The target is peptide methionine sulfoxide reductase from Paracoccaceae, or possibly one domain of it. Its site combines the C-terminal tail of the chain shown with an N-terminal helix and nearby strands.

Target sequence: MTDLFRAALDAIPESYSEGIFEGRRYRIEKAVLAEDRSVKLVARELGGRDYVSLNHYRLARGDQLRPCEMLEAKVRAFVIGVKPIEV

Starting antibody Fv: VH: EVQLVQSGAEVKKPGASVKVSCKASGYTFTDYVMHWVRQAPGQGLEWIGGINLKYGLIKYRQKFQGRVTMTADTSTSTVYMELSSLRSEDTAVYYCARRFPDPDEQKTSYALAVWGQGTLVTVSS VL: DVQVTQSPSSLSASVGDRVTITCRSSQSLLGFRLINFLSWYLHKPGKAPQLLIYENSNRASGVPDRFSGSGSGTDFTLTISSLQPEDFATYYCMQSLVTPRTFGQGTKVEIK

The predicted pose of the binder on its target:
Amino acid sequence: MTDLFRAALDAIPESYSEGIFEGRRYRIEKAVLAEDRSVKLVARELGGRDYVSLNHYRLARGDQLRPCEMLEAKVRAFVIGVKPIEV
Amino acid sequence: EVQLVQSGAEVKKPGASVKVSCKASGYTFTDYVMHWVRQAPGQGLEWIGGINLKYGLIKYRQKFQGRVTMTADTSTSTVYMELSSLRSEDTAVYYCARRFPDPDEQKTSYALAVWGQGTLVTVSS
Amino acid sequence: DVQVTQSPSSLSASVGDRVTITCRSSQSLLGFRLINFLSWYLHKPGKAPQLLIYENSNRASGVPDRFSGSGSGTDFTLTISSLQPEDFATYYCMQSLVTPRTFGQGTKVEIK
């Protein structure tokens, strides 16, 4: 079964995008590196102070989520819960 | 009832531009996303781009980048697609299509639910 | 870009037949909230395309229950359980997980 977090992360557009999380608007930057083995995501609340930062590694032994100086629960809640602003 | 009514057929020479209109009714125009899709003779459906009117986001398929412009006029509830530097391979029926669903729907696959009747654009030398 | 490929390119069938059409994606279309970002359309010459199935398995409003979608991830199937005269058309799948949105090449269903 596909991991809910990974499916949500993959659905966020590469480079710059925007999304709505808990009624707040965020600017999101997602970078895919090392031939899809590494994903970096930073999101910043527009008009507020909140932010989310993480690295996600796709290793042979399994996926590895590495939050950047914040709780894993916060990062997971954002990635799973954000509704992308998309066409 | 949601309706998308497109402008009439156009005949153009290579190098010209065409601007196709899509007038929307039956819903809150600025809350939704409009897409453009074309079908050349004997070919399948090809996505051109989309405009999210609620958030002002526009994306184009790469092959059209630099030649296509999508705009909207909220006073007339009309979306436009302009394609410049026309070539014979741009001969196609052009469709506008509104993205499904309701902006409050949590589960969506971004499907194209309502379609305009199509606009034939013929580019002939 | 995500590629979607349909099979077969065309088929001949009689009224009452069961018809299956497959759509295969170059990457998984399972996205946020575990939704498959795959939809199916019916297209007749001279008419606008018509949405049949969204999120792989949900029928659009007014679509008869003889149409169903199944599969997940990279492999999807549209099934018409008992073909009717109005079902002779070209069918397209579309992925909407990423931009550009991409359609399969189409499957023409013809009367035998």
């Amino acid at each position: 079964m596909t991991d809910l977090f990974r499916a949500a992360l993959d659905a966020i557009p590469e480079s710059y995008s925007e999304g709505i999380f808990e009624g707040r608007r965020y600017r999101i930057e997602k970078a895919v590196l090392a031939e899809d083995r590494s994903v970096k995501l930073v999101a910043r609340e527009l008009g507020g102070r909140d932010y989310v930062s993480l690295n996600h590694y796709r290793l042979a032994r399994g996926d590895q989520l590495r939050p950047c100086e914040m709780l894993e629960a916060k990062v997971r809640a954002f990635v799973i819960g954000v509704k992308p602003i998309e066409v | 009832e949601v309706q998308l009514v497109q402008s009439g057929a156009e005949v153009k020479k290579p190098g010209a531009s065409v601007k196709v209109s899509c007038k929307a009714s039956g819903y809150t125009f600025t809350d939704y996303v409009m897409h453009w899709v074309r079908q050349a003779p004997g070919q399948g459906l090809e996505w051109i781009g989309g405009i999210n009117l609620k958030y002002g986001l526009i994306k184009y398929r790469q092959k059209f980048q630099g030649r296509v412009t999508m705009t909207a006029d909220t006073s007339t509830s009309t979306v436009y697609m302009e394609l410049s530097s026309l070539r014979s391979e741009d001969t196609a029926v052009y469709y506008c299509a509104r993205r499904f669903p309701d902006p409050d729907e949590q589960k969506t696959s971004y499907a194209l639910a309502v379609w305009g009747q199509g606009t034939l654009v013929t580019v002939s030398s | 870009d995500v590629q979607v490929t349909q099979s077969p390119s065309s088929l001949s069938a009689s009224v009452g037949d069961r018809v299956t059409i497959t759509c295969r994606s170059s990457q998984s279309l399972l996205g946020f909230r575990l939704i498959n970002f795959l939809s199916w359309y019916l297209h007749k010459p001279g008419k606008a395309p018509q949405l049949l199935i969204y999120e792989n398995s949900n029928r659009a409003s007014g679509v008869p229950d003889r149409f169903s979608g199944s599969g997940s991830g990279t492999d999807f199937t549209l099934t018409i359980s008992s073909l009717q005269p109005e079902d002779f058309a070209t069918y397209y799948c579309m992925q909407s997980l990423v931009t550009p949105r991409t359609f399969g090449q189409g499957t023409k269903v013809e009367i035998k």

Heavy- and light-chain residues carry the prefixes H: and L:, target residues have none, and numbering is sequential along each chain. All structures and binding outcomes here are predictions, with no experiment behind them.

At the start, H:V33, H:H35, H:L57, H:K59 and H:R99 surround the target's last residue, V87. H:N52, H:R99 and L:R101 hydrogen-bond to the tail's backbone, and H:K59 forms a salt bridge with E86. H:Y55 reaches the strands, while the light chain meets the helix. Each mutant is built on and compared with the working design, meaning the best one so far.

The first mutant, H:D102G, removes an acidic CDR-H3 side chain that has no steady target contact. Computed binding stays about level. Glycine makes no contact either, so the carboxylate seems to contribute little, and the starting sequence is retained.

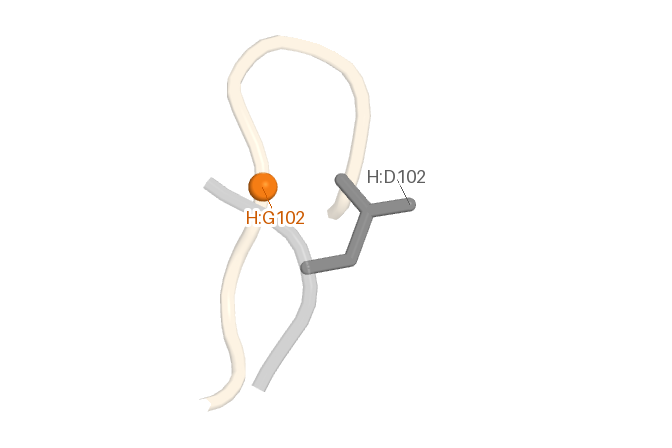
H:D102G is shown with no target residue near enough to draw; close-ups use gray for the old side chain, orange for the new and blue for the target. In every panel, a dashed line is a polar contact in that particular model; a bond that most other predictions lack is treated as absent in the text.

H:Q106E turns an amide into an acid at another CDR-H3 position without a lasting partner. There is no real change in computed binding. The glutamate also stays unengaged, which probably explains the indifference, and the mutant is set aside.

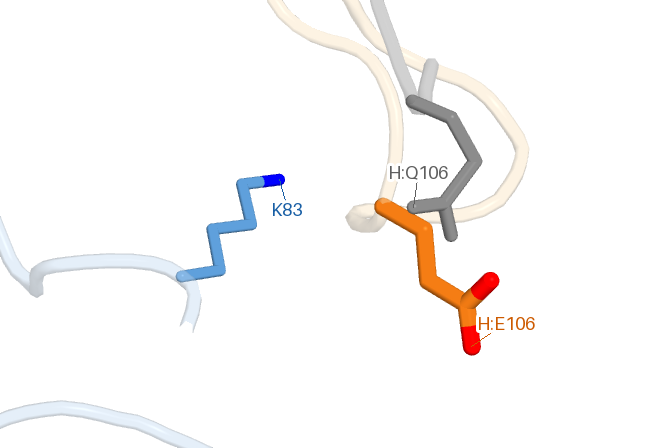
H:Q106E is shown with target K83.

Next, H:H35M + H:N52K + H:L57N replaces a histidine against V87, an asparagine bonded to the E86 backbone, and a leucine lying along I85, E86 and V87. Computed binding goes down sharply, and the antibody has no reliable placement. Disturbing a hydrogen bond and the surrounding packing together may loosen the tail, though no single substitution can be blamed.

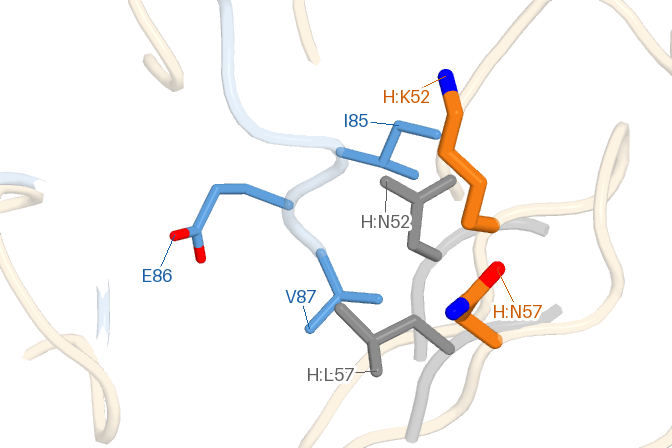
H:L57N and H:N52K appear beside target I85, E86 and V87.

In H:G50R + L:G31R + L:F32L, the original glycines graze V87 and A7 respectively, and the phenylalanine rests on A11 and P84. The result is a large fall in computed binding. No dependable complex emerges; the arginines may be too bulky for spaces left by glycine, or leucine may not replace the ring's packing.

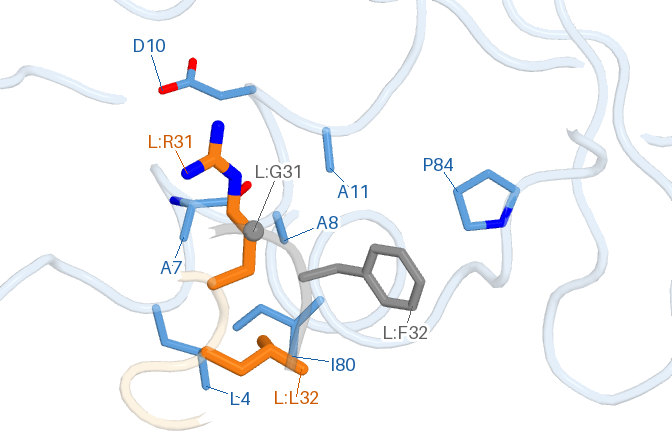
L:F32L and L:G31R are overlaid on the earlier pose, with target residues including A7, A11 and P84.

H:E105H exchanges a glutamate that only brushes K83. Computed binding is essentially unmoved, so the working design stands. Histidine brushes K83 just as lightly, suggesting that the opposite charges were not an important pair.

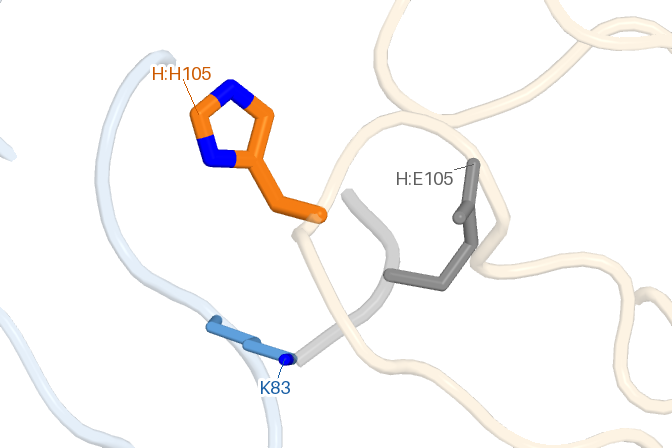
H:E105H appears near target K83, with the old binder overlaid on the new pose.

Two tyrosines change in H:Y55I + H:Y110I, the first lying against I20, R25 and I85, the second against E86. Computed binding drops steeply, leaving the pose uncertain. A short, branched isoleucine probably lacks the reach and flat surface needed at one or both positions.

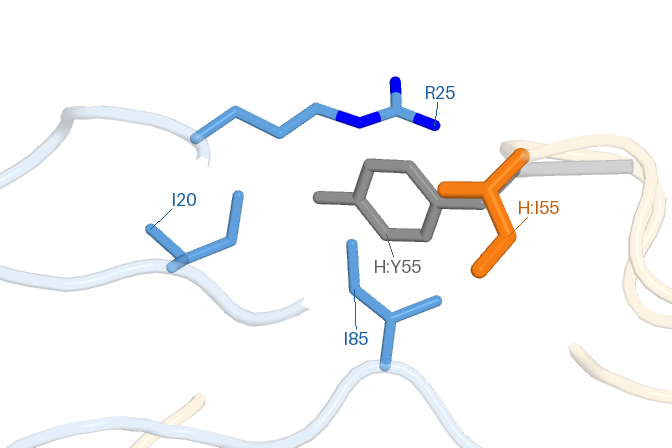
H:Y55I is overlaid on the earlier pose beside target I20, R25 and I85.

H:L57F + H:E105R enlarges the leucine along the last three target residues and reverses the charge near K83. Down goes computed binding, with no trustworthy pose to inspect. Crowding of the tail and repulsion from the lysine are both possible causes.

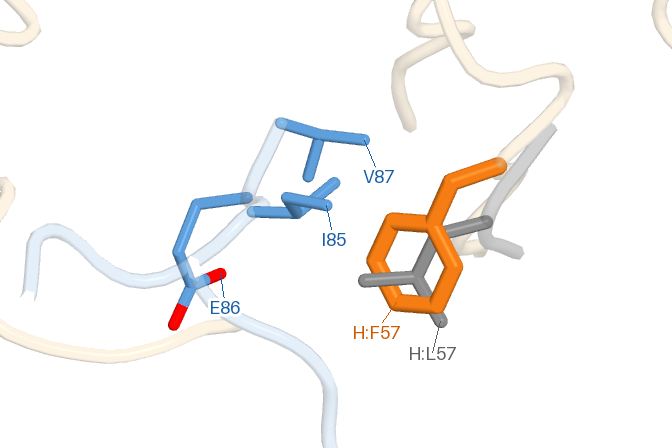
H:L57F is drawn with target I85, E86 and V87.

On the helix side, L:G31M + L:L97V alters the glycine that skims A7 and the leucine that rests on A11. This mutant loses a great deal of computed binding and cannot be placed with confidence. Methionine may crowd the helix, while the shorter valine may fail to reach it.

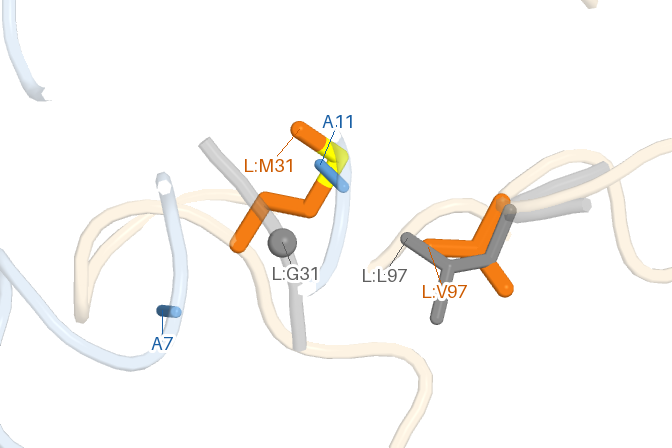
L:G31M and L:L97V are overlaid on the earlier pose with target A7 and A11.

H:Y55T + H:R99Y + L:F32Y changes the ring on I20, R25 and I85, the arginine bonded to the E86 and V87 backbone, and the ring on A11 and P84. Computed binding goes down. The new contacts are unresolved, but threonine offers less packing surface, and tyrosine is unlikely to reproduce arginine's several hydrogen bonds.

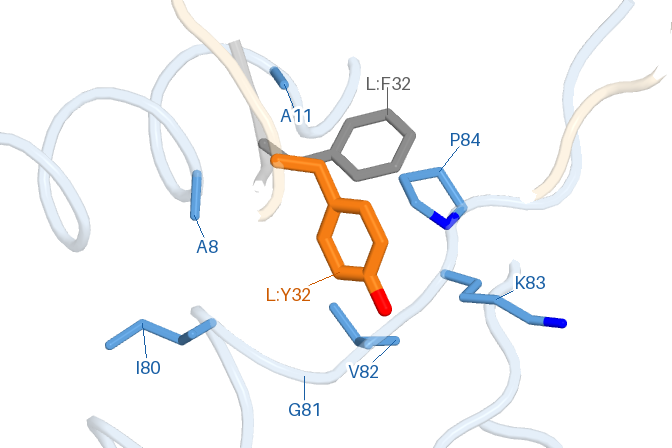
L:F32Y is shown among target A8, A11 and I80 through P84.

In H:V33A + H:K54D + L:L30S, the valine touches V87, the lysine has no steady partner, and the leucine just reaches A7. Computed binding declines, and no clear pose results. Less nonpolar contact with V87 is one plausible cause, though the other substitutions could matter too. The working design is still the starting sequence.

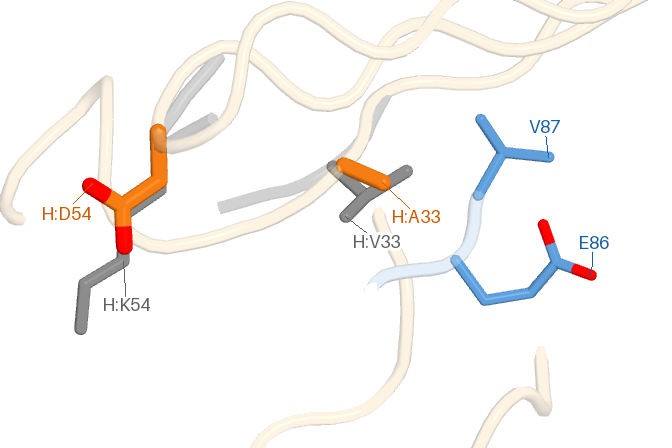
H:V33A and H:K54D are overlaid on the earlier pose near target E86 and V87.

H:Y110F + H:A111G + L:F37Y takes the hydroxyl off the ring against E86 and changes two residues that lack stable target contacts. Computed binding goes up, and all three substitutions enter the working design. H:F110 keeps E86 and adds P84, which L:Y37 now touches too. Around E86, a hydrogen bond from H:H35 and packing from H:V33 and H:R99 replace the H:K59 salt bridge and the H:L57 contact, while H:H35 leaves V87. Aromatic rings pack well against proline, a likely source of the gain, although the credit belongs to the set.

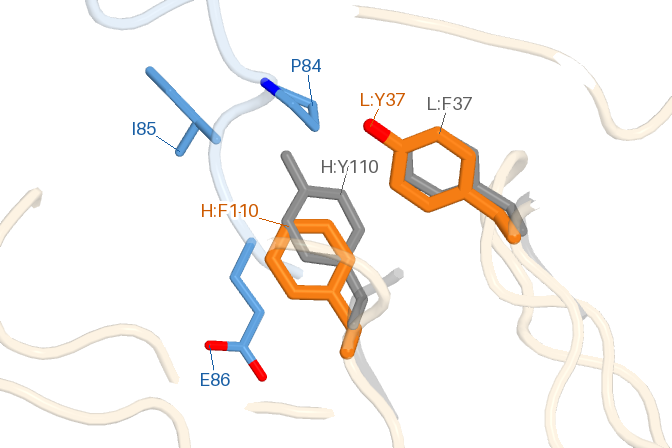
H:Y110F and L:F37Y appear with target P84, I85 and E86, the old binder overlaid on the new pose.

H:T108V + L:R33Q + L:T99D replaces a threonine against K83, an arginine along G81 to K83, and a threonine bonded to the V87 backbone. Computed binding holds roughly steady, and the set is not kept. H:V108 adds P84, and L:Q33 bonds to the G81 backbone while still touching K83, but L:D99 loses the bond to V87. These gains and losses may cancel.

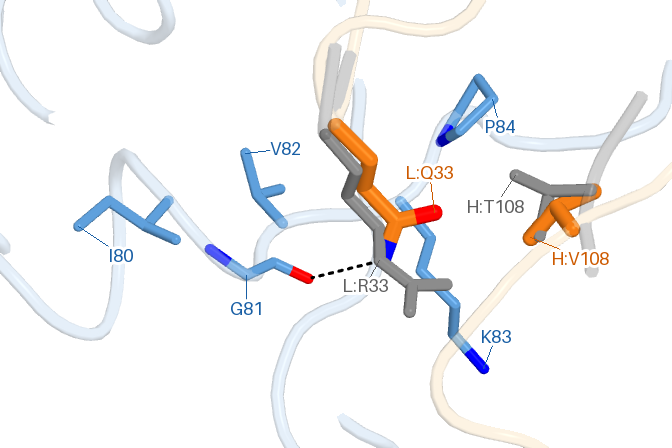
L:R33Q and H:T108V are drawn with target I80 through P84.

L:L34A + L:Y37S shortens the leucine now on A7 and A8 and the tyrosine on P84. A large drop in computed binding follows, with no convincing pose. Such small side chains probably leave the helix, the proline or both poorly covered.

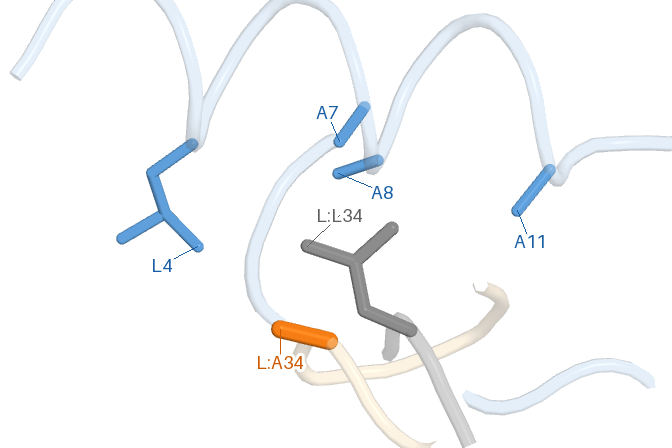
L:L34A is shown with target L4, A7, A8 and A11.

L:F32Y, this time alone, adds a hydroxyl to a ring that now sits among I12, P13, V82, K83 and P84. It lowers computed binding. Tyrosine retains V82 through P84 but loses I12 and P13; L:L34 also leaves A7 and A8, and L:R33 leaves K83, although H:Y55 gains a backbone hydrogen bond with R25. The hydroxyl seems ill suited to this largely nonpolar patch and may displace CDR-L1.

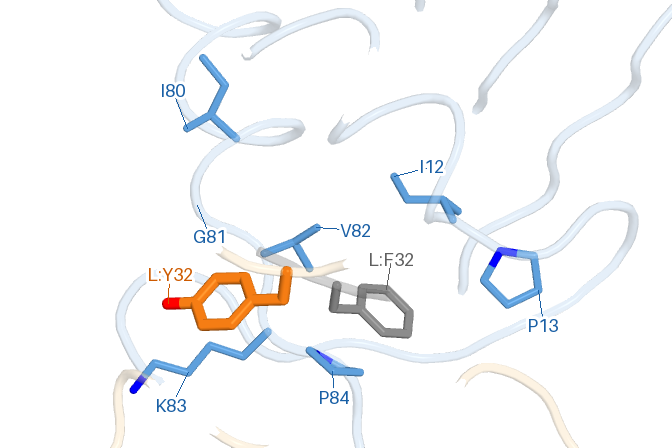
L:F32Y appears with target I12, P13 and I80 through P84.

H:F100D puts an acid in place of a CDR-H3 ring that has no persistent target contact. Computed binding rises, and the substitution is carried forward. Aspartate makes no steady contact either, but H:K59 regains its salt bridge, H:L57 returns to E86 and H:H35 to V87. Meanwhile E86 loses the H:H35 hydrogen bond and its packing with H:V33 and H:R99. The effect may be indirect, through loop shape or charge.

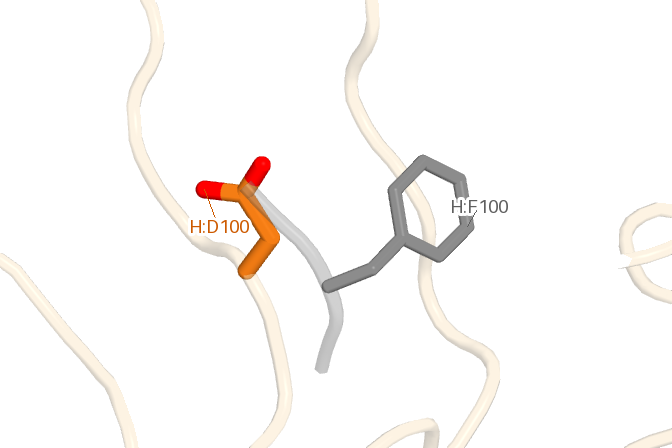
H:F100D is shown with the old binder overlaid on the new pose and no target residue near enough to draw.

H:I51W + H:Q106E changes an isoleucine that grazes V87 and a glutamine with no steady partner. Computed binding goes up, and both are kept. Tryptophan still only grazes V87 and glutamate remains unengaged, so the contacts do not explain the gain. H:Q106E was neutral in the starting design, which hints at the tryptophan, but H:I51W is never tested alone.

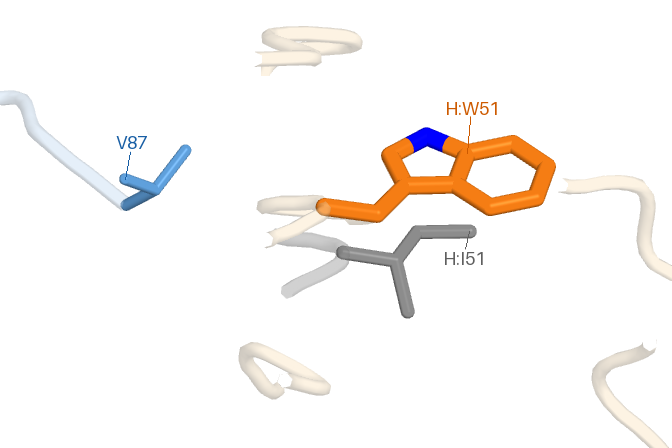
H:I51W is drawn with target V87.

The best design overall carries H:I51W + H:F100D + H:Q106E + H:Y110F + H:A111G + L:F37Y. Its interface is confidently modelled, and its computed binding is far above that of the start.

Final sequence: VH: EVQLVQSGAEVKKPGASVKVSCKASGYTFTDYVMHWVRQAPGQGLEWIGGWNLKYGLIKYRQKFQGRVTMTADTSTSTVYMELSSLRSEDTAVYYCARRDPDPDEEKTSFGLAVWGQGTLVTVSS VL: DVQVTQSPSSLSASVGDRVTITCRSSQSLLGFRLINYLSWYLHKPGKAPQLLIYENSNRASGVPDRFSGSGSGTDFTLTISSLQPEDFATYYCMQSLVTPRTFGQGTKVEIK

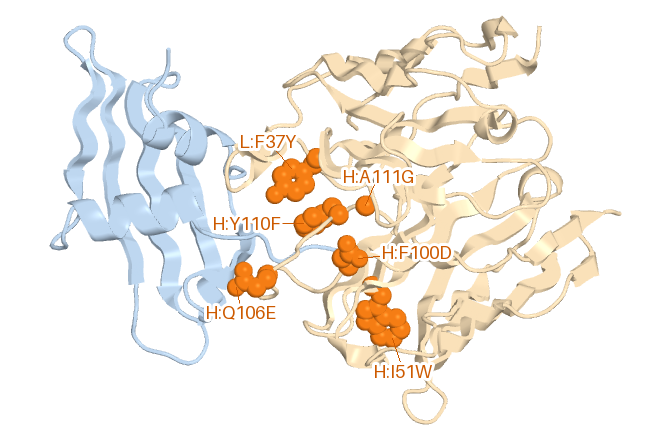
The whole final complex shows the target in pale blue and the binder in pale orange, with side chains that differ from the start as orange spheres.

For this target, the predictions favor holding the tail with both packing and polar bonds. H:V33, H:H35 and H:L57 supply medium-sized side chains around V87. H:N52, H:R99 and L:R101 offer hydrogen-bond donors to the backbone, and the positive charges of H:K59 and L:R101 pair with E86.

They also favor aromatic rings at H:Y55, over I20, R25 and I85, and at H:F110, against P84 and E86. Phenylalanine at L:F32 suits the patch around I12, P13 and V82, while L:L34 covers the helix alanines. The accompanying H:W51, H:D100, H:E106, H:G111 and L:Y37 are worth retaining, though their roles are less clear.

The predictions disfavor a hydroxyl on L:F32. They also argue against shrinking the main packing residues, replacing those bonded to the E86 backbone, or putting bulk at H:G50 and L:G31, although those warnings rest on mutants with several substitutions at once.